Target, 5-hydroxyisourate hydrolase from bacteria: MSAITTHVLDTSRGCPASGVLVVLEVGDDGGYREVGRGTTDGDGRQKGLLPPGERPLQGRYRLTFHTGAYYAALGCESFYPTVSILFEIRDPAQHHHVPLLLSPHGYTTYRGS

Starting antibody Fv: VH: QVQLQQSGPELVRPGVSVKISCKGSGYTFTNDALHWVKQSHAESLEWIGVILLSDGRANYNQKFKDKATMTVDISSSTAYLELARLTSEDSAIYYCARLVLAENPRGYWGQGTLVTVSS VL: DIVMTQTPKFLLVSAGDKVTITCKASQSIDYGLTWYQQKPGQSPKLLIYYASTRAAGVPDRFTGSGYGTDFTFTISTVQAEDLAVYFCQQFYSPNFTFGGGTKVEIK

Folding the sequences together gives this model.
Amino acid sequence: MSAITTHVLDTSRGCPASGVLVVLEVGDDGGYREVGRGTTDGDGRQKGLLPPGERPLQGRYRLTFHTGAYYAALGCESFYPTVSILFEIRDPAQHHHVPLLLSPHGYTTYRGS
Amino acid sequence: QVQLQQSGPELVRPGVSVKISCKGSGYTFTNDALHWVKQSHAESLEWIGVILLSDGRANYNQKFKDKATMTVDISSSTAYLELARLTSEDSAIYYCARLVLAENPRGYWGQGTLVTVSS
Amino acid sequence: DIVMTQTPKFLLVSAGDKVTITCKASQSIDYGLTWYQQKPGQSPKLLIYYASTRAAGVPDRFTGSGYGTDFTFTISTVQAEDLAVYFCQQFYSPNFTFGGGTKVEIK
């Protein structure tokens, strides 16, 4: 089980968003450095952004969802080329679930459990 | 195993229409999209368009908008490409494809349908 | 349309050689690049998507990299069965254009 997970739901189609590229980066003095990536599975989930059992350091993280490519592959026009969510890990022992509710012209994110 | 099975080769005269089928099997007809691609030569691939399998909404390459019509029959899990007013420049292999954007390998191309337009 | 310029057009190599193929996009496509292999008489086969992710069952000798406009595909140690035409395709924005292809032959 990875310490950072996500789940993408396509609310405009009432289904999971499968095949979304998700890139995880950690902040440092030079900006952001990629530490993991993957695509969402058939249930819209990405569970392997970090190696199993590895705890992230405290710090700022950025998840980038390639939602524009997802909609483009479906032949759907959409507003966002990508969606990036900046968040902070203050307690590395805690699990961090960062889901995305997605439509072509809007999104919602929150810290899930 | 997911498969895309296309209809057989077509030999047709100029000016006629042809309709190519692409039948999905396995779990292929979920809420997904099907792409059509033309191959005129070994090194010439062109995207024709994409159709949503759930409702038949389509997005076309502008070049093909007056040539191609994509449709879907959800009940038979079959998509269709109709090519109108055929000329010799329409002679090609036509593929249907599910283009993979997910970790699981579901990037499947049909076997292709050869269309030959001759007088 | 996003123009995909694929080079080289042709490679004649020996088994064990490294093959390098590039695709340049006329504008940024982020990671939206796919690589296909088409062996003689066959349909295209997905090798790499999102620029660098190998499809399931694709051997480790096939790699991809790049972001934005400049993309590279590599066969680290080419084998006889790798004789094929290789294509890139941008998958960022319709019209989803292909590169012109690279024919790889093994001597």

The site spanned a helical stretch of the target around Ala69 to Leu74, the loop that follows it, and a neighbouring surface of strands and loops bearing Leu21, Arg37, Thr39 and His66. At the start, VH lay mainly against Ala73, Leu74 and Gly75, while VL covered the strands. Antibody residues are marked VH or VL and numbered sequentially along each chain; unmarked residues belong to the target.

Each candidate was made from, and compared with, the best design so far, called the template. The structures and binding effects described here, however plausible, were computed and not measured.

## Candidate 1: VL 31

VL tyrosine 31 to lysine, in CDR-L1, gave a far looser predicted hold on the target than the template had. The tyrosine had rested against Leu21, Arg37 and His66 and hydrogen-bonded to Arg37. With lysine, no reliable complex could be modelled. Removing the ring and placing a positive charge beside an arginine may both have contributed.

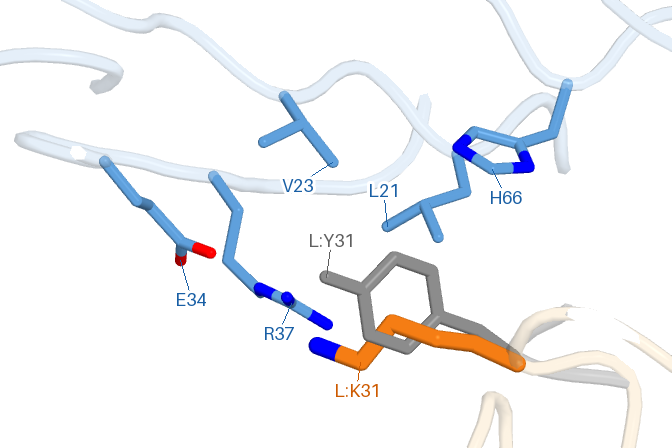
VL tyrosine 31 to lysine, laid onto the template's pose near Leu21, Arg37 and His66, with the old side chain gray, the new one orange and target residues blue. Here and below, any dashes link polar atoms that lie close in one sampled model; the discussion ignores those that don't recur across predictions.

## Candidate 2: VH 31 and 32

Taken together, VH asparagine 31 to serine and aspartate 32 to tyrosine appeared to disfavor predicted binding strongly. The backbone hydrogen bond from VH 31 to Arg13 gave way to a glancing contact. VH Asp32 had grazed Arg13 and Leu74, whereas the tyrosine made no lasting contact. Losing an acid near Arg13 was a plausible cost, although neither CDR-H1 mutation was tested alone.

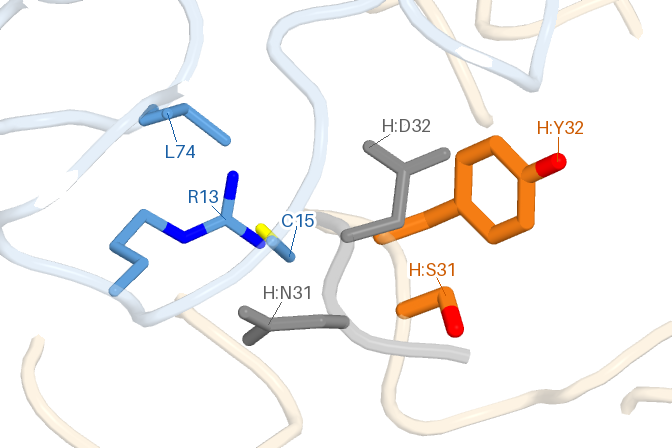
VH asparagine 31 to serine and aspartate 32 to tyrosine, with Arg13, Cys15 and Leu74.

## Candidate 3: VL 31

Relative to the template, VL tyrosine 31 to leucine was predicted to disfavor complex formation. Leucine stayed against His66 but gave up the packing with Leu21 and Arg37, and it could not form the hydrogen bond. Hydrophobicity alone seemed a poor substitute for the tyrosine's reach and hydroxyl group.

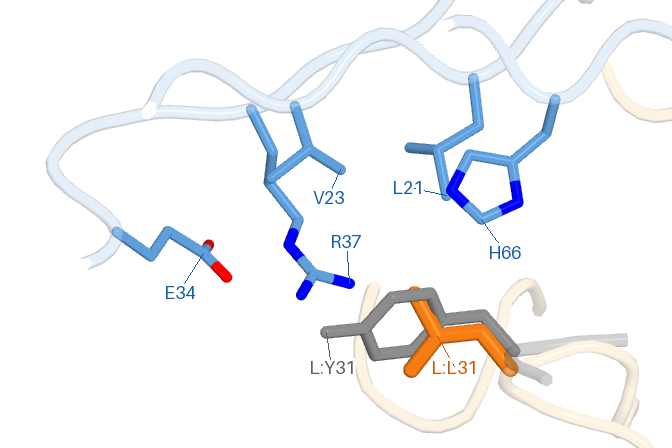
VL tyrosine 31 to leucine, with Leu21, Arg37 and His66.

## Candidate 4: VH 101, VL 30 and 52

VH leucine 101 to phenylalanine, VL aspartate 30 to leucine and VL serine 52 to leucine together gave better predicted binding, and this candidate became the template. In CDR-H3, VH 101 exchanged packing on Gly19 for a hydrogen bond from its backbone to Thr39, and VH Ala102 settled against Asp41. VL Leu30 added Pro81 to the aspartate's light contacts with His66 and Thr82, while VL Leu52 packed against Arg37, which serine had only brushed. Extra nonpolar surface may have helped, but the credit could not be divided.

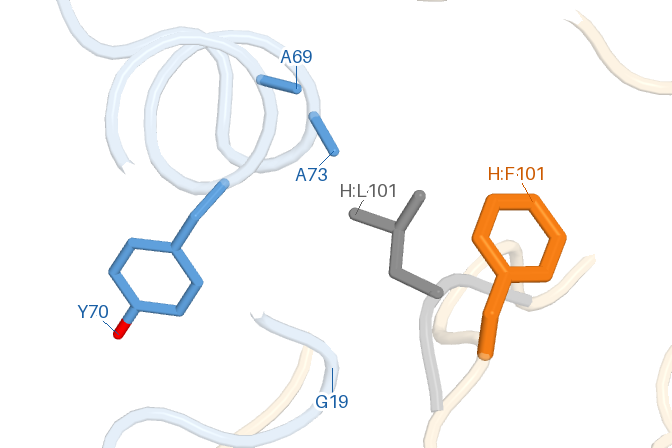
VH leucine 101 to phenylalanine, with Gly19, Ala69, Tyr70 and Ala73.

## Candidate 5: VH 52, VL 49

Once VH leucine 52 to glycine and VL tyrosine 49 to glycine were introduced, the modelled interaction weakened sharply, and no dependable pose remained. VH Leu52 had packed against Leu74, and the framework residue VL Tyr49 had just reached Thr39. Stripping both side chains probably removed hydrophobic contact and loosened the support for nearby loops.

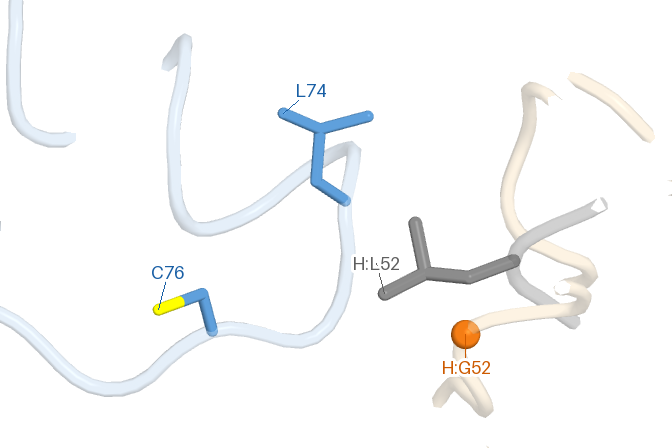
VH leucine 52 to glycine, with Leu74 and Cys76.

## Candidate 6: VL 30 and 50

With VL leucine 30 to tyrosine and tyrosine 50 to isoleucine, the predicted hold was much looser than the template's. VL Tyr50, in CDR-L2, had packed on Leu21 and Thr39 and hydrogen-bonded to the Gly19 backbone. Isoleucine kept Leu21 and met His66 and Ala69, but lost Thr39 and the bond. VL Tyr30 packed on Pro81, and VL Thr53 bonded to Arg37. However, VL Tyr31 left Leu21, VH Asn59 left Gly75 and VH Ala102 left Asp41, suggesting a disturbance across the interface.

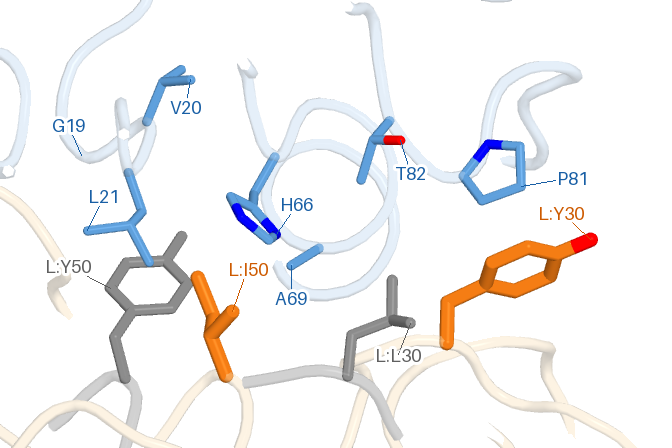
VL tyrosine 50 to isoleucine and leucine 30 to tyrosine, with Gly19, Leu21, His66, Ala69 and Pro81.

## Candidate 7: VL 31 and 92

As a pair, VL tyrosine 31 to arginine and tyrosine 92 to phenylalanine appeared highly unfavorable to predicted binding. The complex could no longer be placed with confidence. VL Tyr92 had only skimmed Ala72 and Pro81, so suspicion fell mainly on VL 31, where a cation again replaced the ring beside Arg37.

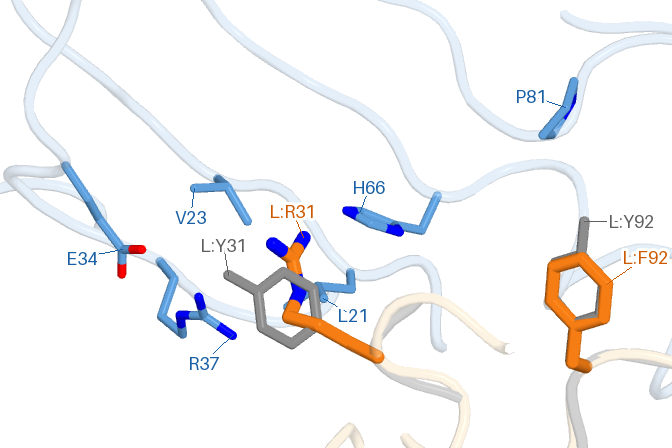
VL tyrosine 92 to phenylalanine and tyrosine 31 to arginine, laid onto the template's pose near Leu21, Arg37, His66 and Pro81.

## Candidate 8: VL 31

Compared with the template, VL tyrosine 31 to glutamine seemed to disfavor formation of the modelled complex. Glutamine preserved a hydrogen bond to Arg37 but none of the packing. Since leucine had kept some packing without the bond and also fallen short, the position probably needed both, as tyrosine provided.

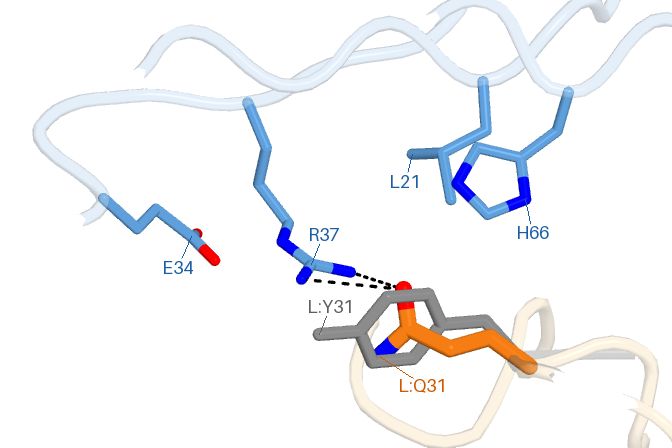
VL tyrosine 31 to glutamine, with Leu21, Arg37 and His66.

## Candidate 9: VH 57, VL 96

VH arginine 57 to serine with VL phenylalanine 96 to tyrosine gave far worse predicted binding. VH 57 lost its faint contact with Cys76. In CDR-L3, VL Phe96 had lain against Ala72 and Ala73; tyrosine retained only Ala72 and hydrogen-bonded to its backbone, while VL Tyr50 gained Ala69. The added hydroxyl may have crowded the helix, but the contacts did not account for so large a loss.

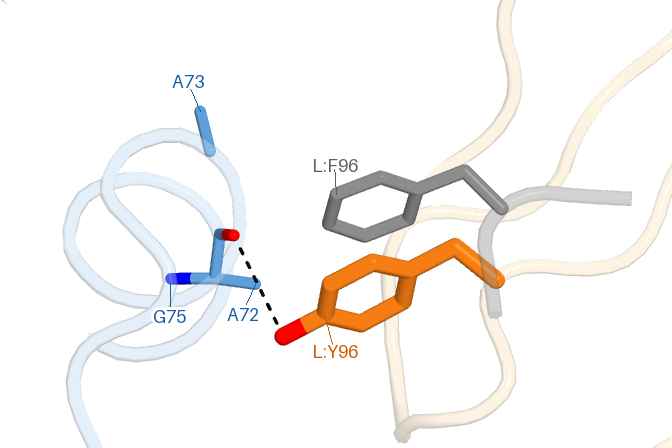
VL phenylalanine 96 to tyrosine, with Ala72, Ala73 and Gly75.

## Candidate 10: VH 31

After VH asparagine 31 to lysine was introduced, the predicted interaction persisted essentially unaltered, and the template was kept. The hydrogen bond to Arg13 survived, presumably because it came from the backbone of VH 31. New packing of VH Glu103 on Asp41 and VL Tyr50 on Ala69 brought no evident benefit.

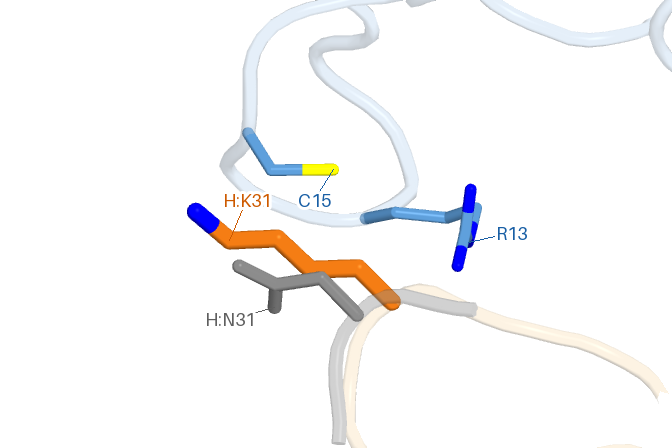
VH asparagine 31 to lysine, with Arg13 and Cys15.

## Candidate 11: VH 33, 50 and 57

VH alanine 33 to lysine, valine 50 to threonine and arginine 57 to phenylalanine left the predicted hold far looser, with no trustworthy pose. VH Ala33 had packed on Leu74, VH Val50 had lightly touched Ala73 to Gly75, and VH Arg57 had grazed Cys76. A long, charged side chain in place of alanine probably suited this nonpolar patch poorly, although its effect was not isolated.

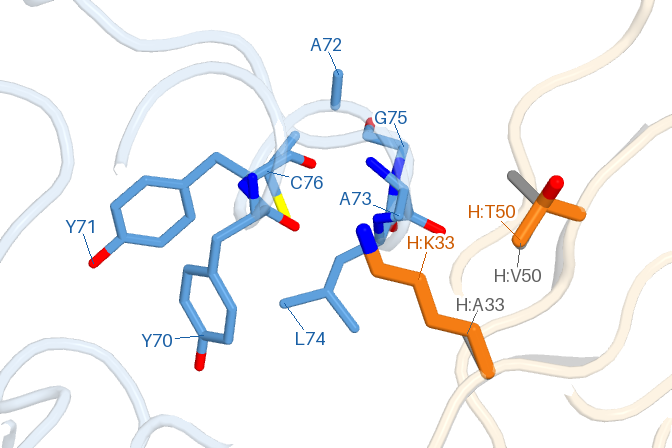
VH alanine 33 to lysine and valine 50 to threonine, laid onto the template's pose near Ala73, Leu74 and Gly75.

## Candidate 12: VH 57 and 103, VL 52

In combination, VH arginine 57 to phenylalanine, VH glutamate 103 to arginine and VL leucine 52 to phenylalanine appeared to disfavor predicted binding severely. No convincing pose emerged. In the template, these positions had respectively brushed Cys76, hydrogen-bonded to the Gly42 backbone and packed on Arg37. Charge reversal or added bulk could have been responsible. Every candidate lacking VH Arg57 had fared badly, but always with other mutations present.

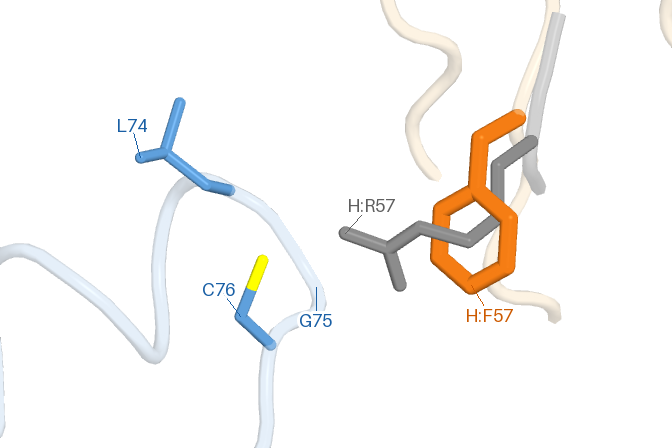
VH arginine 57 to phenylalanine, laid onto the template's pose near Leu74, Gly75 and Cys76.

## Candidate 13: VH 35 and 52, VL 94

Relative to the template, VH histidine 35 to phenylalanine, VH leucine 52 to isoleucine and VL proline 94 to isoleucine were predicted to disfavor complex formation markedly. VH His35 had packed on Ala73 and hydrogen-bonded to its backbone; phenylalanine, lacking a donor, scarcely reached it. VH Ile52 maintained contact with Leu74, VL 94 moved from a light touch on Ala72 to packing on Gly75, and VL Leu30 closed on Pro81. The missing hydrogen bond was the most visible liability, though not a proven cause.

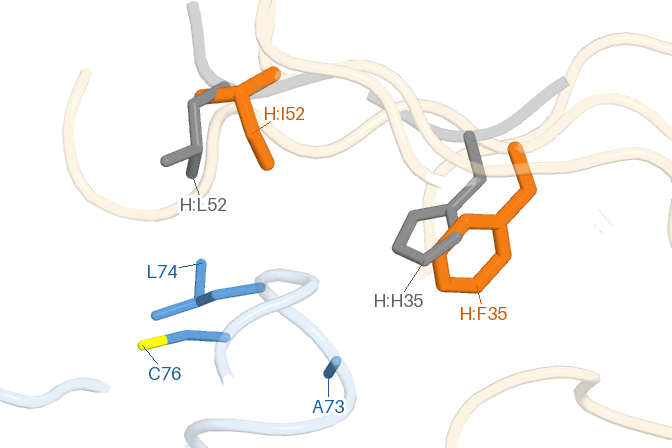
VH leucine 52 to isoleucine and histidine 35 to phenylalanine, with Ala73, Leu74 and Cys76.

## Candidate 14: VH 100, VL 96

VH valine 100 to aspartate with VL phenylalanine 96 to leucine improved predicted binding, and both were carried forward. Neither residue at VH 100 made a stable target contact, and VL Leu96 merely grazed Ala72, relinquishing the ring's packing on Ala72 and Ala73. Elsewhere, VH Thr30 formed backbone and side-chain hydrogen bonds to Ser18 and packed on Gly42, while VH Ala33 left Leu74 and VL Leu52 left Arg37. The benefit therefore seemed indirect, perhaps a reseating of the Fv.

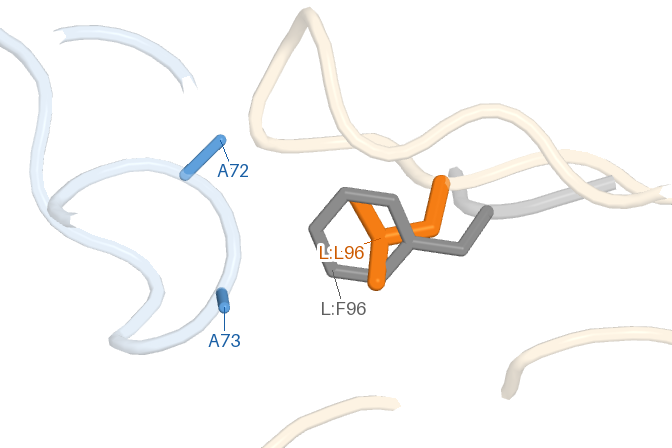
VL phenylalanine 96 to leucine, with Ala72 and Ala73.

## Candidate 15: VL 32

Once VL glycine 32 to alanine was introduced, the modelled interaction strengthened, and this candidate became the template. Glycine had made no persistent contact, whereas alanine just reached Ala69. VL Pro94 gained packing on Gly75, although VH Asn59 lost a hydrogen bond to that residue's backbone. The methyl group may have filled a small gap or stiffened CDR-L1 next to VL Tyr31.

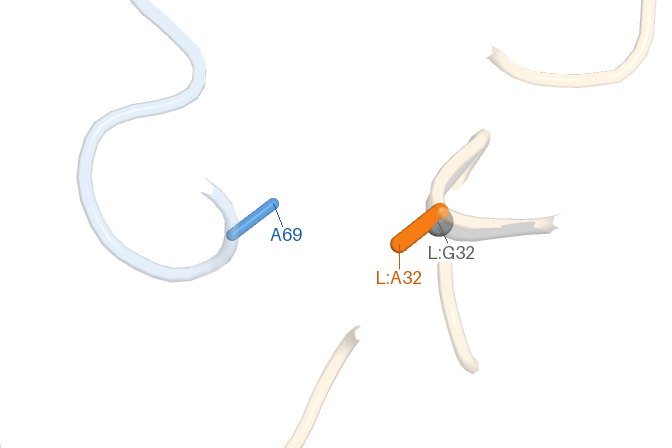
VL glycine 32 to alanine, with Ala69.

## Candidate 16: VL 93

With VL serine 93 to threonine, the predicted hold was neither firmer nor looser, so the template stood. Both residues made only marginal contact with Ala72, and the extra methyl group apparently found nothing useful to pack against.

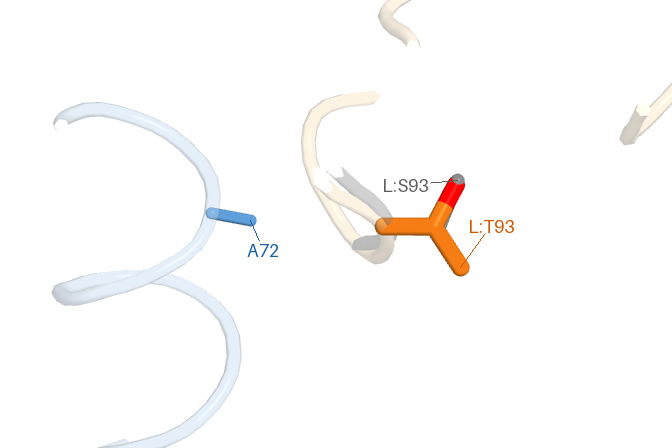
VL serine 93 to threonine, with Ala72.

## Candidate 17: VH 59 and 102, VL 92

Taken together, VH asparagine 59 to arginine, VH alanine 102 to phenylalanine and VL tyrosine 92 to phenylalanine appeared to disfavor predicted binding. VH Arg59 stayed on Gly75 and added a salt bridge to Glu77, and VL Phe92 stayed on Pro81, but VH Phe102 lost the alanine's contact with Asp41. VH Thr30 also released Ser18 and Gly42. These losses seemed to outweigh the salt bridge, a regained backbone bond from VH Asn31 to Arg13, and new packing of VL Pro94 on Cys76.

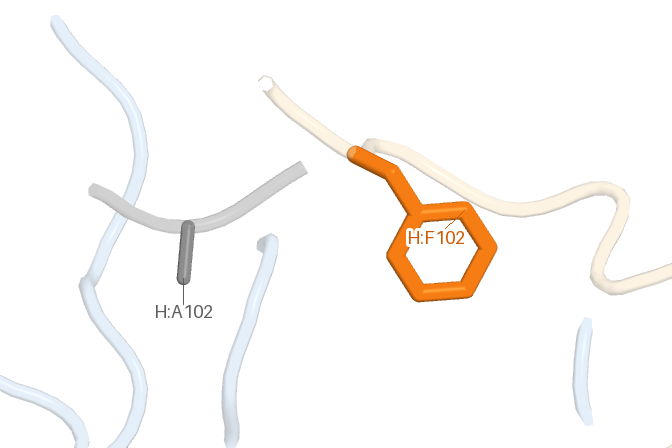
VH alanine 102 to phenylalanine, with the template laid onto the new pose and no target residue near enough to draw.

## Candidate 18: VL 50, 92 and 94

Against the template, VL tyrosine 50 to isoleucine, tyrosine 92 to isoleucine and proline 94 to lysine were predicted to disfavor complex formation strongly. VL Ile50 kept Leu21 but lost Thr39 and Ala69. VL Ile92 left Pro81 and only skimmed Gly68 and Ala72. VL Lys94 formed a salt bridge with Glu77 but abandoned the proline's packing on Ala72 and Gly75. VH Ala33 gained Leu74 and VL Tyr49 gained Thr39, yet these additions apparently could not replace the close fit of the rings.

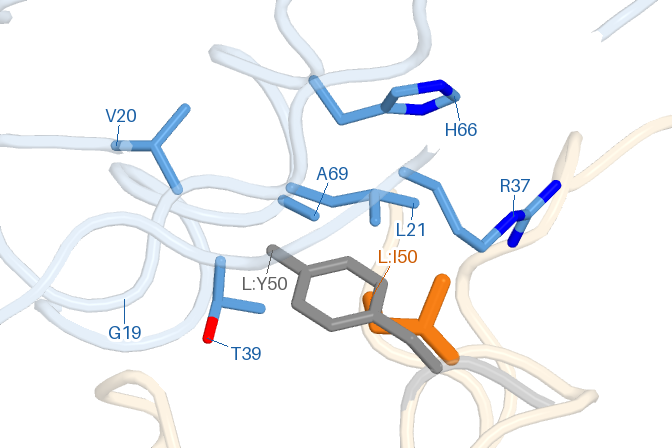
VL tyrosine 50 to isoleucine, with Leu21, Thr39 and Ala69.

## What the predictions favored

The best design overall was candidate 15, with a confidently modelled interface and far better predicted binding than the start. It carried VH Asp100 and Phe101, and VL Leu30, Ala32, Leu52 and Leu96.

Final Fv: VH: QVQLQQSGPELVRPGVSVKISCKGSGYTFTNDALHWVKQSHAESLEWIGVILLSDGRANYNQKFKDKATMTVDISSSTAYLELARLTSEDSAIYYCARLDFAENPRGYWGQGTLVTVSS VL: DIVMTQTPKFLLVSAGDKVTITCKASQSILYALTWYQQKPGQSPKLLIYYALTRAAGVPDRFTGSGYGTDFTFTISTVQAEDLAVYFCQQFYSPNLTFGGGTKVEIK

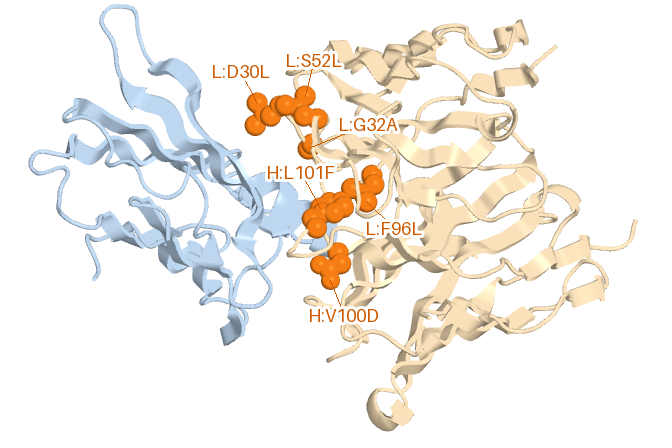
The final complex, with the target pale blue, the binder pale orange and side chains that differ from the start as orange spheres.

On the strand face, the predictions most clearly favored tyrosine at VL 31, packing on Leu21, Arg37 and His66 while hydrogen-bonding to Arg37. A second tyrosine, at VL 50, spanned Leu21, Thr39 and Ala69. Along the helix and following loop, they favored a hydrogen-bond donor at VH 35 for the Ala73 backbone and close nonpolar contact: VH Leu52 on Leu74, VL Phe91 and a small VL Ala32 at Ala69, VL Pro94 over Ala72 and Gly75, and VL Leu30 and Tyr92 on Pro81. At the polar edge, the best design paired VH Thr30 with Ser18, VH Asp32 with Arg13 through a salt bridge, and the VH Phe101 backbone with Thr39. A small VH Ala102 lay against Asp41, although VH Glu103 left a like charge nearby.

The predictions argued against replacing VL Tyr31, above all with a cation. Less certainly, because the mutations came in groups, they discouraged isoleucine at VL 50, tyrosine at VL 96, bulk at VH 102, and either lysine or a cavity beside Leu74. Salt bridges to Glu77 did not rescue candidates that gave up packing elsewhere.